Substitutions in an antibody Fv against the DivIB POTRA domain

The target was the POTRA domain of cell division protein DivIB from Limosilactobacillus reuteri: SKITTLHVTGNHDLTKEQVEKNANIYPGRFIWGVYLARHQLTKQAIRKNPQIKDLRIKVTGPQSLQISVKEN

The starting Fv, numbered sequentially along each chain, was: VH: EVQLVESGGGLVKPGGSLRLSCAASGFIFEDDMMHWVRQTPEKRLEWVATILDDGSLKYFPDSVKGRFTISRDNAKNSLYLQMNSLRAEDTAVYYCARIRYDEESGYYFPNTVWGQGTTVTVSS VL: DIVMTQTPLSLSVTPGQPASISCKSSQRLDDGGGITFLNWYLQKPGQSPQLLIYYASRRASGVPDRFSGSGSGTDFTLKISRVEAEDVGVYYCMQSLDLSTTFGGGTKVEIK

In silico complex, binder last:
């Protein structure tokens, strides 16, 4: 149950890699650890990068996760 | 007061079906993920199903995948387990269990409240 | 699946004496984010399991401080500093790193 598929949507000025780094979410991380902490990870990402207005984490399959970002 | 009450257990022959229900009260049911966990006659505890808070995704171990279905009705504060093609090894006490979100910490806590259980016996 | 191995299978303790239960996992239970997903439950006779310890070492609400959890990686311990009659039952460790959660086989604690 490690993440193998990670989709990032809603980024325009931010790269996928920047969103992943700021959220501390990456392929190989345990998907349920991420889901269980998703609200804390969102708060951390916004604190690390003020260009992130909002970040939503959704499990889309057993090893698939989507990050939807809103930019300032 | 937080309560979970399981029902629907009984005696069934191999190959049969049962539907278990779990009535929840005393908390905001729609905020929490829910588990079904069973305890075998040998006192082993085994996870059998998980459903996300909004019902969007459902997860099962290989031992019951394709035979069991989990569902929830958030308007009725109810959780269900449909068990088909039952086998002798499915004999157990079935518990529903709450995975509570804690807004203060930002984490979900695993299996913080369990019901009293409902007994399923699969026997010829 | 993550295999959880508990020892001993049973433990007979004189009241007021300490008890220690070991739980070993087939892989590490930390997620790289600083949380260790190891939990301990007690099932008293005739009751449903109740949470004692979560995240390896944090006591659940209402759990007496004679219960403590420790360990990291793959090796975990539950200790009861002074066993009381009400502590009788079966203790289970459980990993919650994955939704494919697995339990240890249980340790029965009795008073002798």
């Amino acid at each position: 149950s490690k993440i193998t598929t990670l989709h990032v949507t809603g980024n325009h000025d931010l790269t996928k890699e920047q969103v992943e780094k700021n959220a501390n979410i990456y392929p190989g991380r345990f998907i349920w650890g991420v889901y269980l902490a998703r609200h804390q990870l969102t708060k951390q990402a916004i604190r690390k990068n003020p260009q992130i207005k909002d970040l939503r984490i959704k499990v889309t399959g057993p090893q698939s996760l989507q990050i939807s970002v809103k930019e300032n | 007061e937080v309560q979970l009450v399981e029902s629907g257990g009984g005696l069934v022959k191999p190959g049969g079906s049962l539907r278990l229900s779990c009535a929840a009260s005393g908390f905001i049911f729609e905020d929490d993920m829910m588990h079904w966990v069973r305890q075998t006659p040998e006192k082993r505890l085994e996870w059998v199903a998980t459903i996300l808070d909004d019902g969007s995704l459902k997860y099962f171990p290989d031992s019951v995948k394709g035979r069991f279905t989990i569902s929830r009705d958030n308007a009725k504060n109810s959780l269900y387990l449909q068990m088909n093609s039952l086998r002798a090894e499915d004999t157990a006490v079935y518990y529903c269990a709450r995975i509570r979100y804690d807004e203060e910490s930002g984490y979900y806590f695993p299996n913080t409240v369990w019901g009293q259980g409902t007994t399923v016996t699969v026997s010829s | 699946d993550i295999v959880m191995t508990q020892t001993p299978l049973s433990l007979s303790v004189t009241p007021g004496q300490p008890a220690s239960i070991s739980c070993k996992s087939s892989q590490r239970l930390d997620d790289g984010g600083g949380i260790t997903f190891l939990n301990w439950y007690l099932q008293k006779p005739g009751q449903s399991p109740q949470l004692l310890i979560y995240y390896a070492s944090r006591r659940a609400s209402g759990v007496p401080d004679r219960f403590s959890g420790s360990g990291s990686g793959t090796d975990f311990t539950l200790k009861i500093s002074r066993v009381e009659a009400e502590d009788v039952g079966v203790y289970y460790c459980m990993q919650s790193l994955d939704l494919s959660t697995t339990f240890g086989g249980g340790t029965k604690v009795e008073i002798k």

All structures and changes in binding described here were predicted, not measured.

Step 1. L to F at heavy position 52, in CDR-H2, had a positive predicted effect. The starting Fv could not be placed reliably on the target, whereas the new ring lay against target W32, Y35 and V59. A broad aromatic face probably suited this hydrophobic patch, and the variant became the parent.

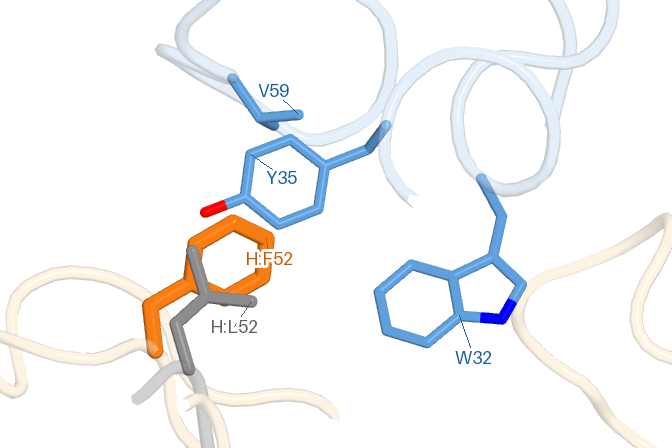
Heavy L to F at position 52, with the old side chain in gray, the new one in orange and target W32, Y35 and V59 in blue. Here and below, any dashes link polar atoms that lie close in one sampled model; the description keeps to bonds found in a majority of the models.

Step 2. Y to E at heavy position 107 (CDR-H3) was paired with F to Y at light position 37 (CDR-L1), and the predicted effect was negative. In the parent, heavy Y107 rested on target Q40 and light F37 on target G33. The variant had no dependable binding geometry, and neither substitution could be singled out.

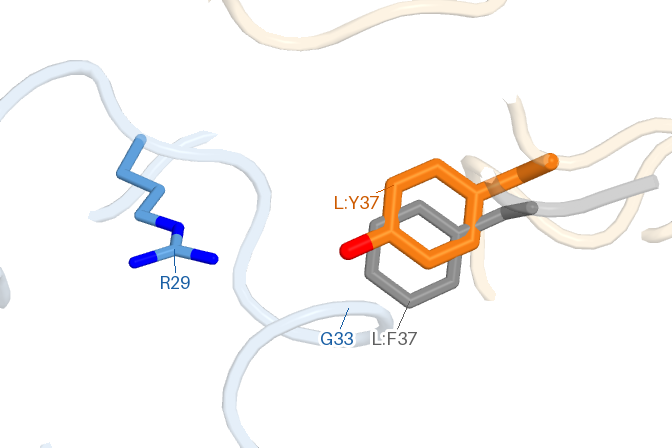
Light F to Y at position 37, with target R29 and G33.

Step 3. For F to I at heavy position 109, in CDR-H3, the predicted effect was negative. The phenylalanine had made no consistent target contact, yet without it the Fv's placement became uncertain. The ring may have supported the loop's shape.

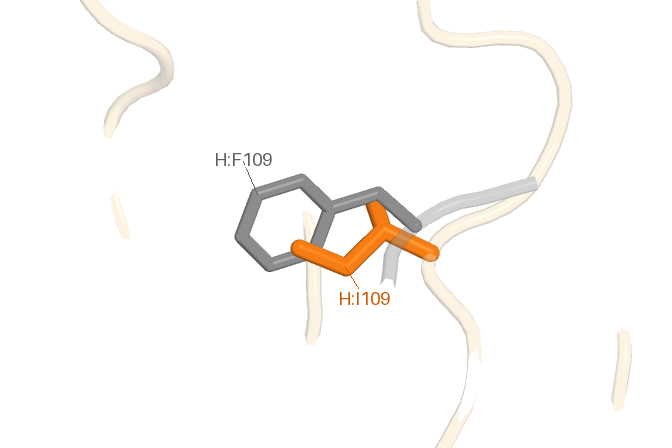
Heavy F to I at position 109, with the old binder laid onto the new pose and no target residue near enough to draw.

Step 4. D to Q at heavy position 53 (CDR-H2) and T to M at light position 101 (CDR-L3) together had a negative predicted effect. The old residues only grazed target Y35 and W32, respectively. Such marginal contacts did not explain why the variant lacked a well-defined pose.

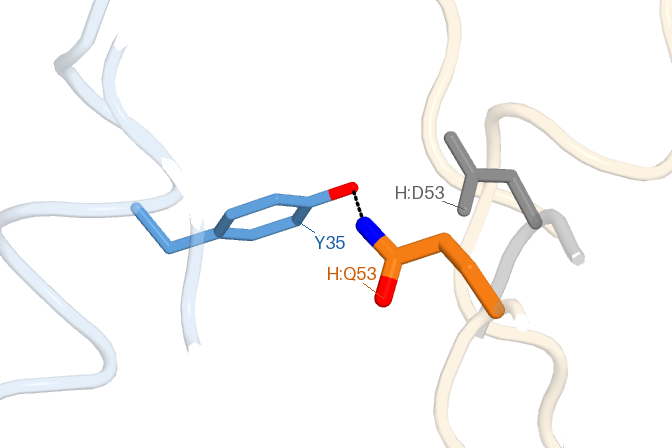
Heavy D to Q at position 53, with target Y35.

Step 5. The predicted effect of M to P at heavy position 33, in CDR-H1, was positive. Methionine had lain against target W32 and Y35, while proline here met only Y35. Heavy I99 also left target W32, but heavy G106 gained a main-chain hydrogen bond with target Q40. Proline's compact, rigid ring may have helped the loops settle, and it was carried forward.

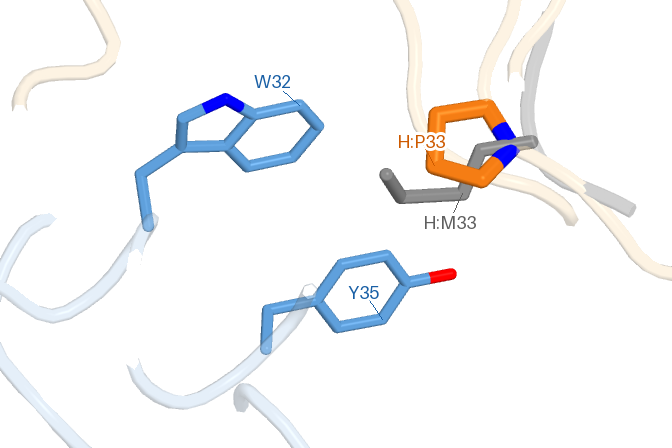
Heavy M to P at position 33, beside target W32 and Y35.

Step 6. With Y to R at heavy position 107 and F to Y at light position 37, the predicted effect was probably negative. Heavy Y107 had covered target A37 and Q40, but arginine found no lasting partner. Light Y37 stayed on target G33, left L36, and hydrogen-bonded to R29 and the G33 backbone. The Fv shifted, breaking the main-chain hydrogen bonds from heavy G106 and Y108 to target Q40 and L36. These losses may have outweighed the new bonds, and the parent was kept.

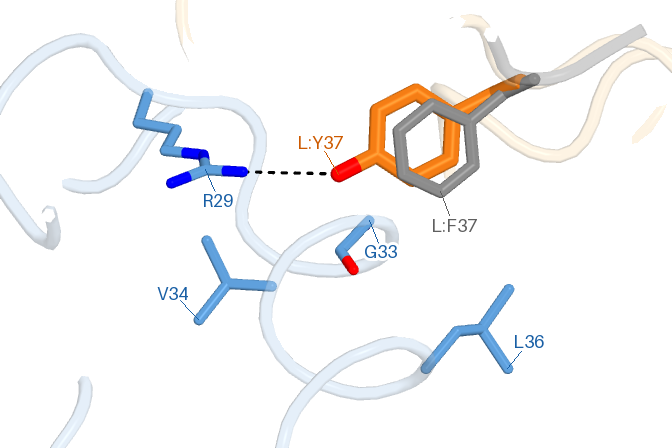
Light F to Y at position 37, with target R29, G33, V34 and L36.

Step 7. P to K at heavy position 110 (CDR-H3), combined with L to M at light position 99 (CDR-L3), gave a positive predicted effect. Lysine gave up the proline's contact with target L36, and methionine sat against target W32 as leucine had. As the pose moved, heavy Y101 switched from target H39 to L36, and heavy G106 lost its bond to target Q40. Light D31 gained packing against target F30 and a hydrogen bond to its backbone. The benefit may have come from this repositioning, and both substitutions entered the parent.

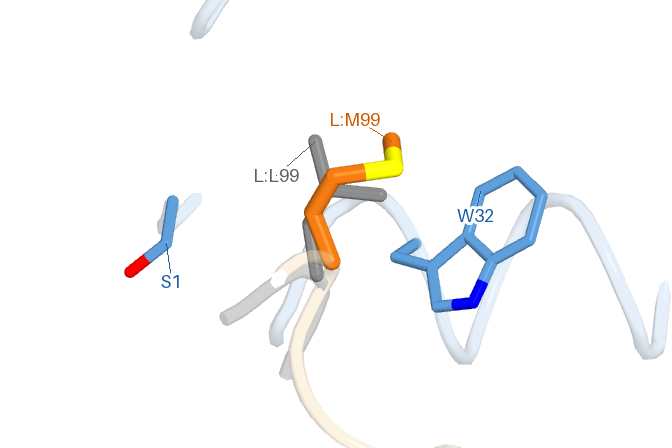
Light L to M at position 99, with target S1 and W32.

Step 8. F to Y at light position 37, made alone, had a strongly negative predicted effect. The ring remained on target G33 and added a hydrogen bond to its backbone. However, light D31 lost its hold on target F30, and the backbone of light G33 lost a bond to target N24. Accommodating the hydroxyl seemed to disturb CDR-L1 in this parent, at a cost that new contacts elsewhere did not repay.

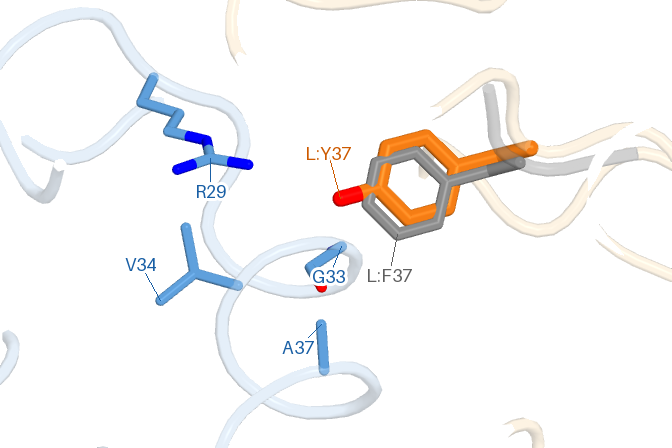
Light F to Y at position 37, with target R29, G33, V34 and A37.

Step 9. The predicted effect of P to T at heavy position 33 was roughly neutral. Proline had leaned on target Y35, whereas threonine hydrogen-bonded to it and touched target W32. Heavy D102 also gained a salt bridge with target K43. Another compact residue could apparently serve here, but the added contacts brought no clear advantage, so proline stayed.

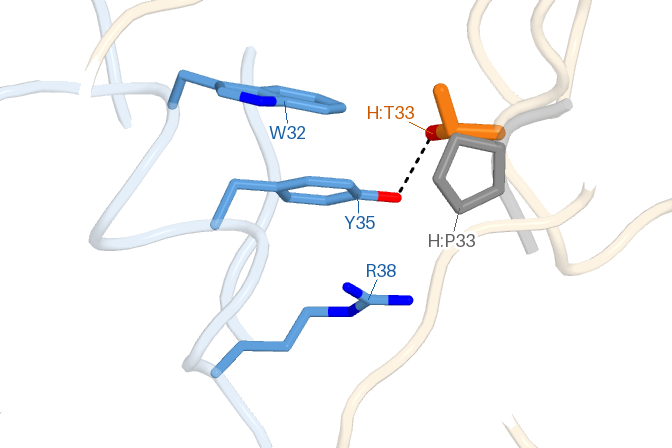
Heavy P to T at position 33, with target W32, Y35 and R38.

Step 10. L to I at heavy position 57 (CDR-H2) came with I to V at heavy position 99 (CDR-H3), for a negative predicted effect. Heavy I57 reached target T60 as well as V59, while the shorter heavy V99 lost a faint contact with target L36. Despite heavy-chain gains elsewhere, CDR-L1 again let go of target F30 and N24, which may have been the greater cost.

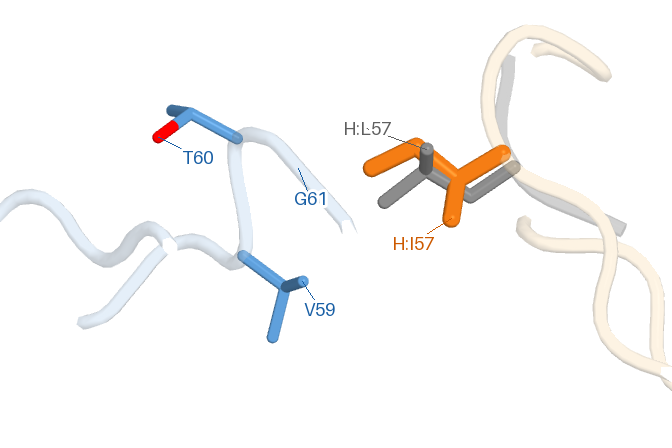
Heavy L to I at position 57, with target V59, T60 and G61.

Step 11. S to M at light position 96, in CDR-L3, produced a negative predicted effect. Serine had only brushed target W32, G33 and L36, and methionine pressed more fully against W32 and L36. Although the heavy chain gained hydrogen bonds, heavy Y101 lost target L36, and light D31 lost contacts with target R29 and F30. The larger side chain possibly displaced more useful interactions.

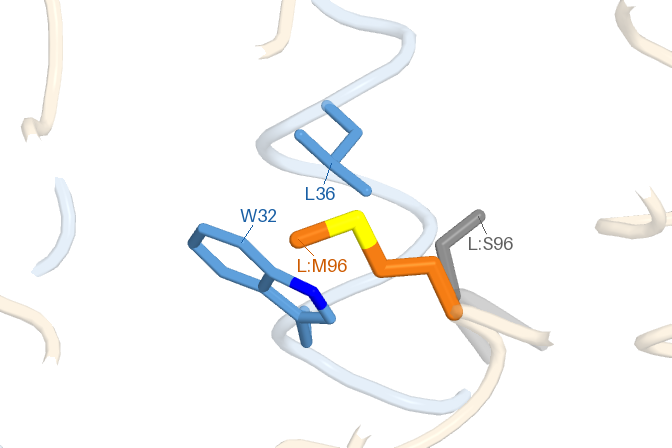
Light S to M at position 96, beside target W32 and L36.

Step 12. For F to D at heavy position 52, the predicted effect was negative. The ring's packing against target W32, Y35 and V59 was traded for a salt bridge with target K58, which heavy D53 also joined. Charge pairing apparently could not make up for uncovering the hydrophobic patch.

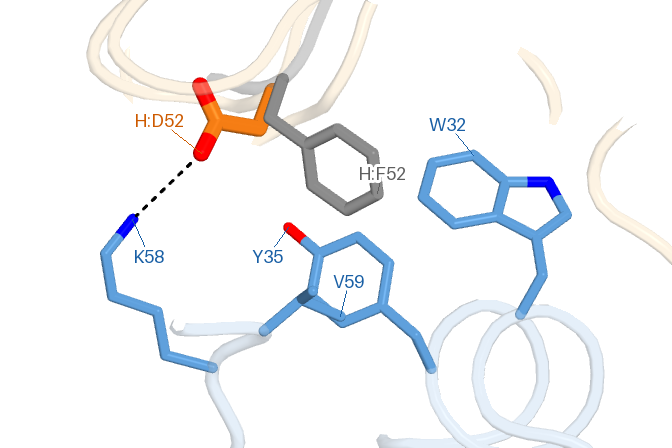
Heavy F to D at position 52, with target W32, Y35, K58 and V59.

Step 13. F to Y at light position 37 and T to L at light position 101 had a positive predicted effect, and both were carried forward. Tyrosine kept the packing on target G33 and bonded to its backbone, this time with no losses elsewhere. Leucine, like threonine, only skimmed target W32. Since tyrosine alone had fared far worse on this same parent in step 8, leucine made the difference between those variants. Its target contact did not explain why, though it may have improved packing within the Fv.

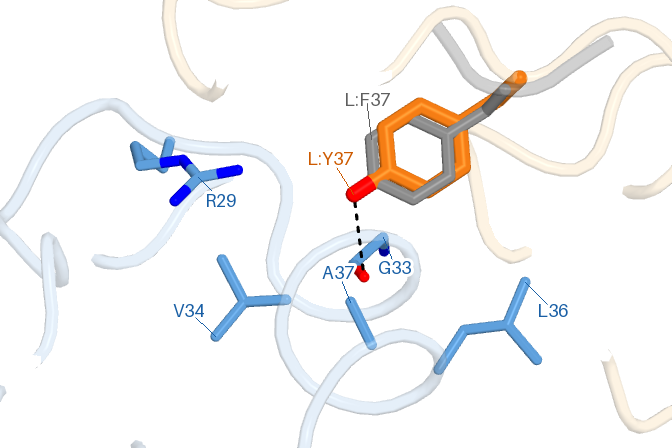
Light F to Y at position 37, with target R29, G33, V34, L36 and A37.

Step 14. M to L at light position 99, a reversion, left predicted binding essentially unchanged. Either side chain lay against target W32, and the parent kept methionine. This suggested that the gain in step 7 owed more to heavy K110, although the background had since changed.

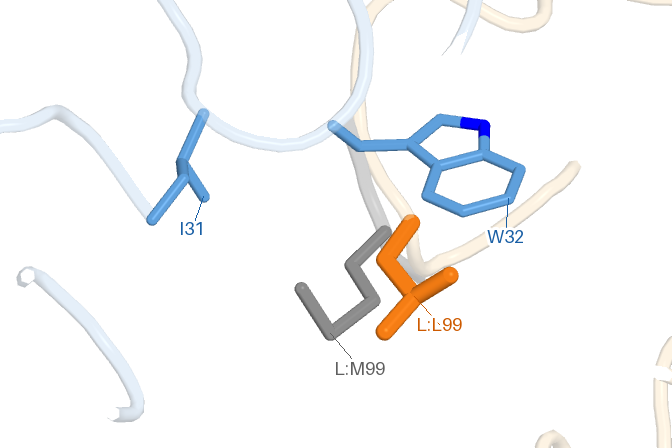
Light M to L at position 99, with target I31 and W32.

Step 15. When P to S at heavy position 33 accompanied F to L at heavy position 52, the predicted effect was strongly negative. Proline by now touched target W32 and Y35, and serine kept only Y35. Leucine reached the same target residues as phenylalanine, while light D31 lost its contacts with target F30. Losing the aromatic ring plausibly mattered, given step 1, but the two substitutions were not separated.

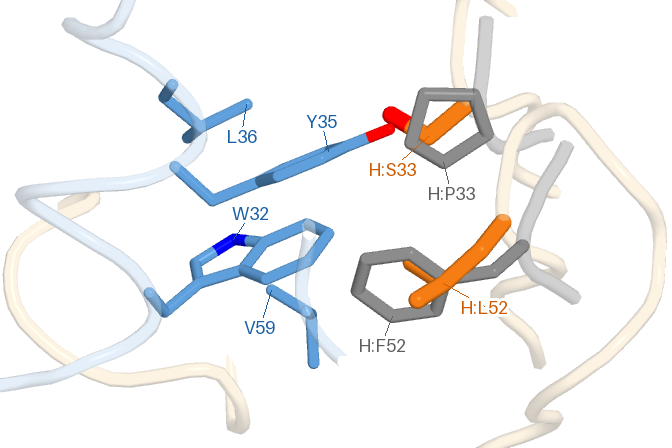
Heavy F to L at position 52 and P to S at position 33, with target W32, Y35, L36 and V59.

The best design overall came from step 13: VH: EVQLVESGGGLVKPGGSLRLSCAASGFIFEDDPMHWVRQTPEKRLEWVATIFDDGSLKYFPDSVKGRFTISRDNAKNSLYLQMNSLRAEDTAVYYCARIRYDEESGYYFKNTVWGQGTTVTVSS VL: DIVMTQTPLSLSVTPGQPASISCKSSQRLDDGGGITYLNWYLQKPGQSPQLLIYYASRRASGVPDRFSGSGSGTDFTLKISRVEAEDVGVYYCMQSLDMSLTFGGGTKVEIK

It carried heavy P33, F52 and K110 and light Y37, M99 and L101. Its predicted binding was far better than that of the start, with moderate confidence in the modelled interface.

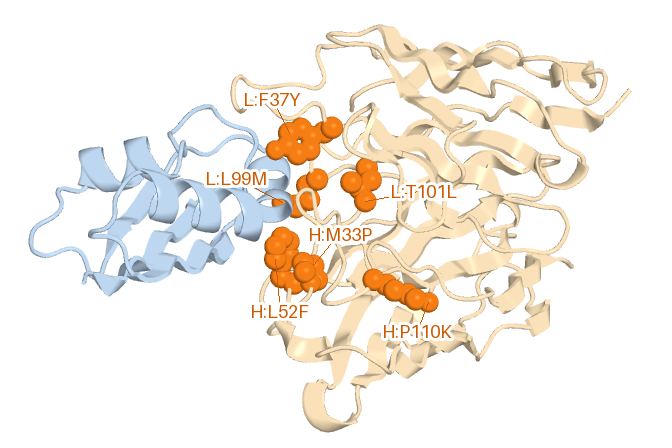
The final complex, with the target in pale blue, the binder in pale orange and side chains that differ from the start as orange spheres.

The predictions favored hydrophobic cover for target W32, Y35 and V59. That meant an aromatic ring at heavy 52, a compact P or T at heavy 33 and M or L at light 99, supported by heavy H35 and L57, with heavy Y101 on nearby target L36. Around this patch, acidic side chains met the target's basic ones: heavy D32, D54 and E104 paired with target R38, K58 and R47, respectively, and light D31 with target R29. Light Y37 was favored against target G33 only alongside light L101.

The predictions disfavored trading the ring at heavy 52 for an acid, enlarging light S96 to methionine, and replacing heavy F109 with isoleucine. Charged residues at heavy 107 also looked unfavorable, though they were never tried alone. Several poorer variants gained contacts while loosening light D31 from target F30, so preserving that CDR-L1 contact appeared more useful than adding bonds elsewhere.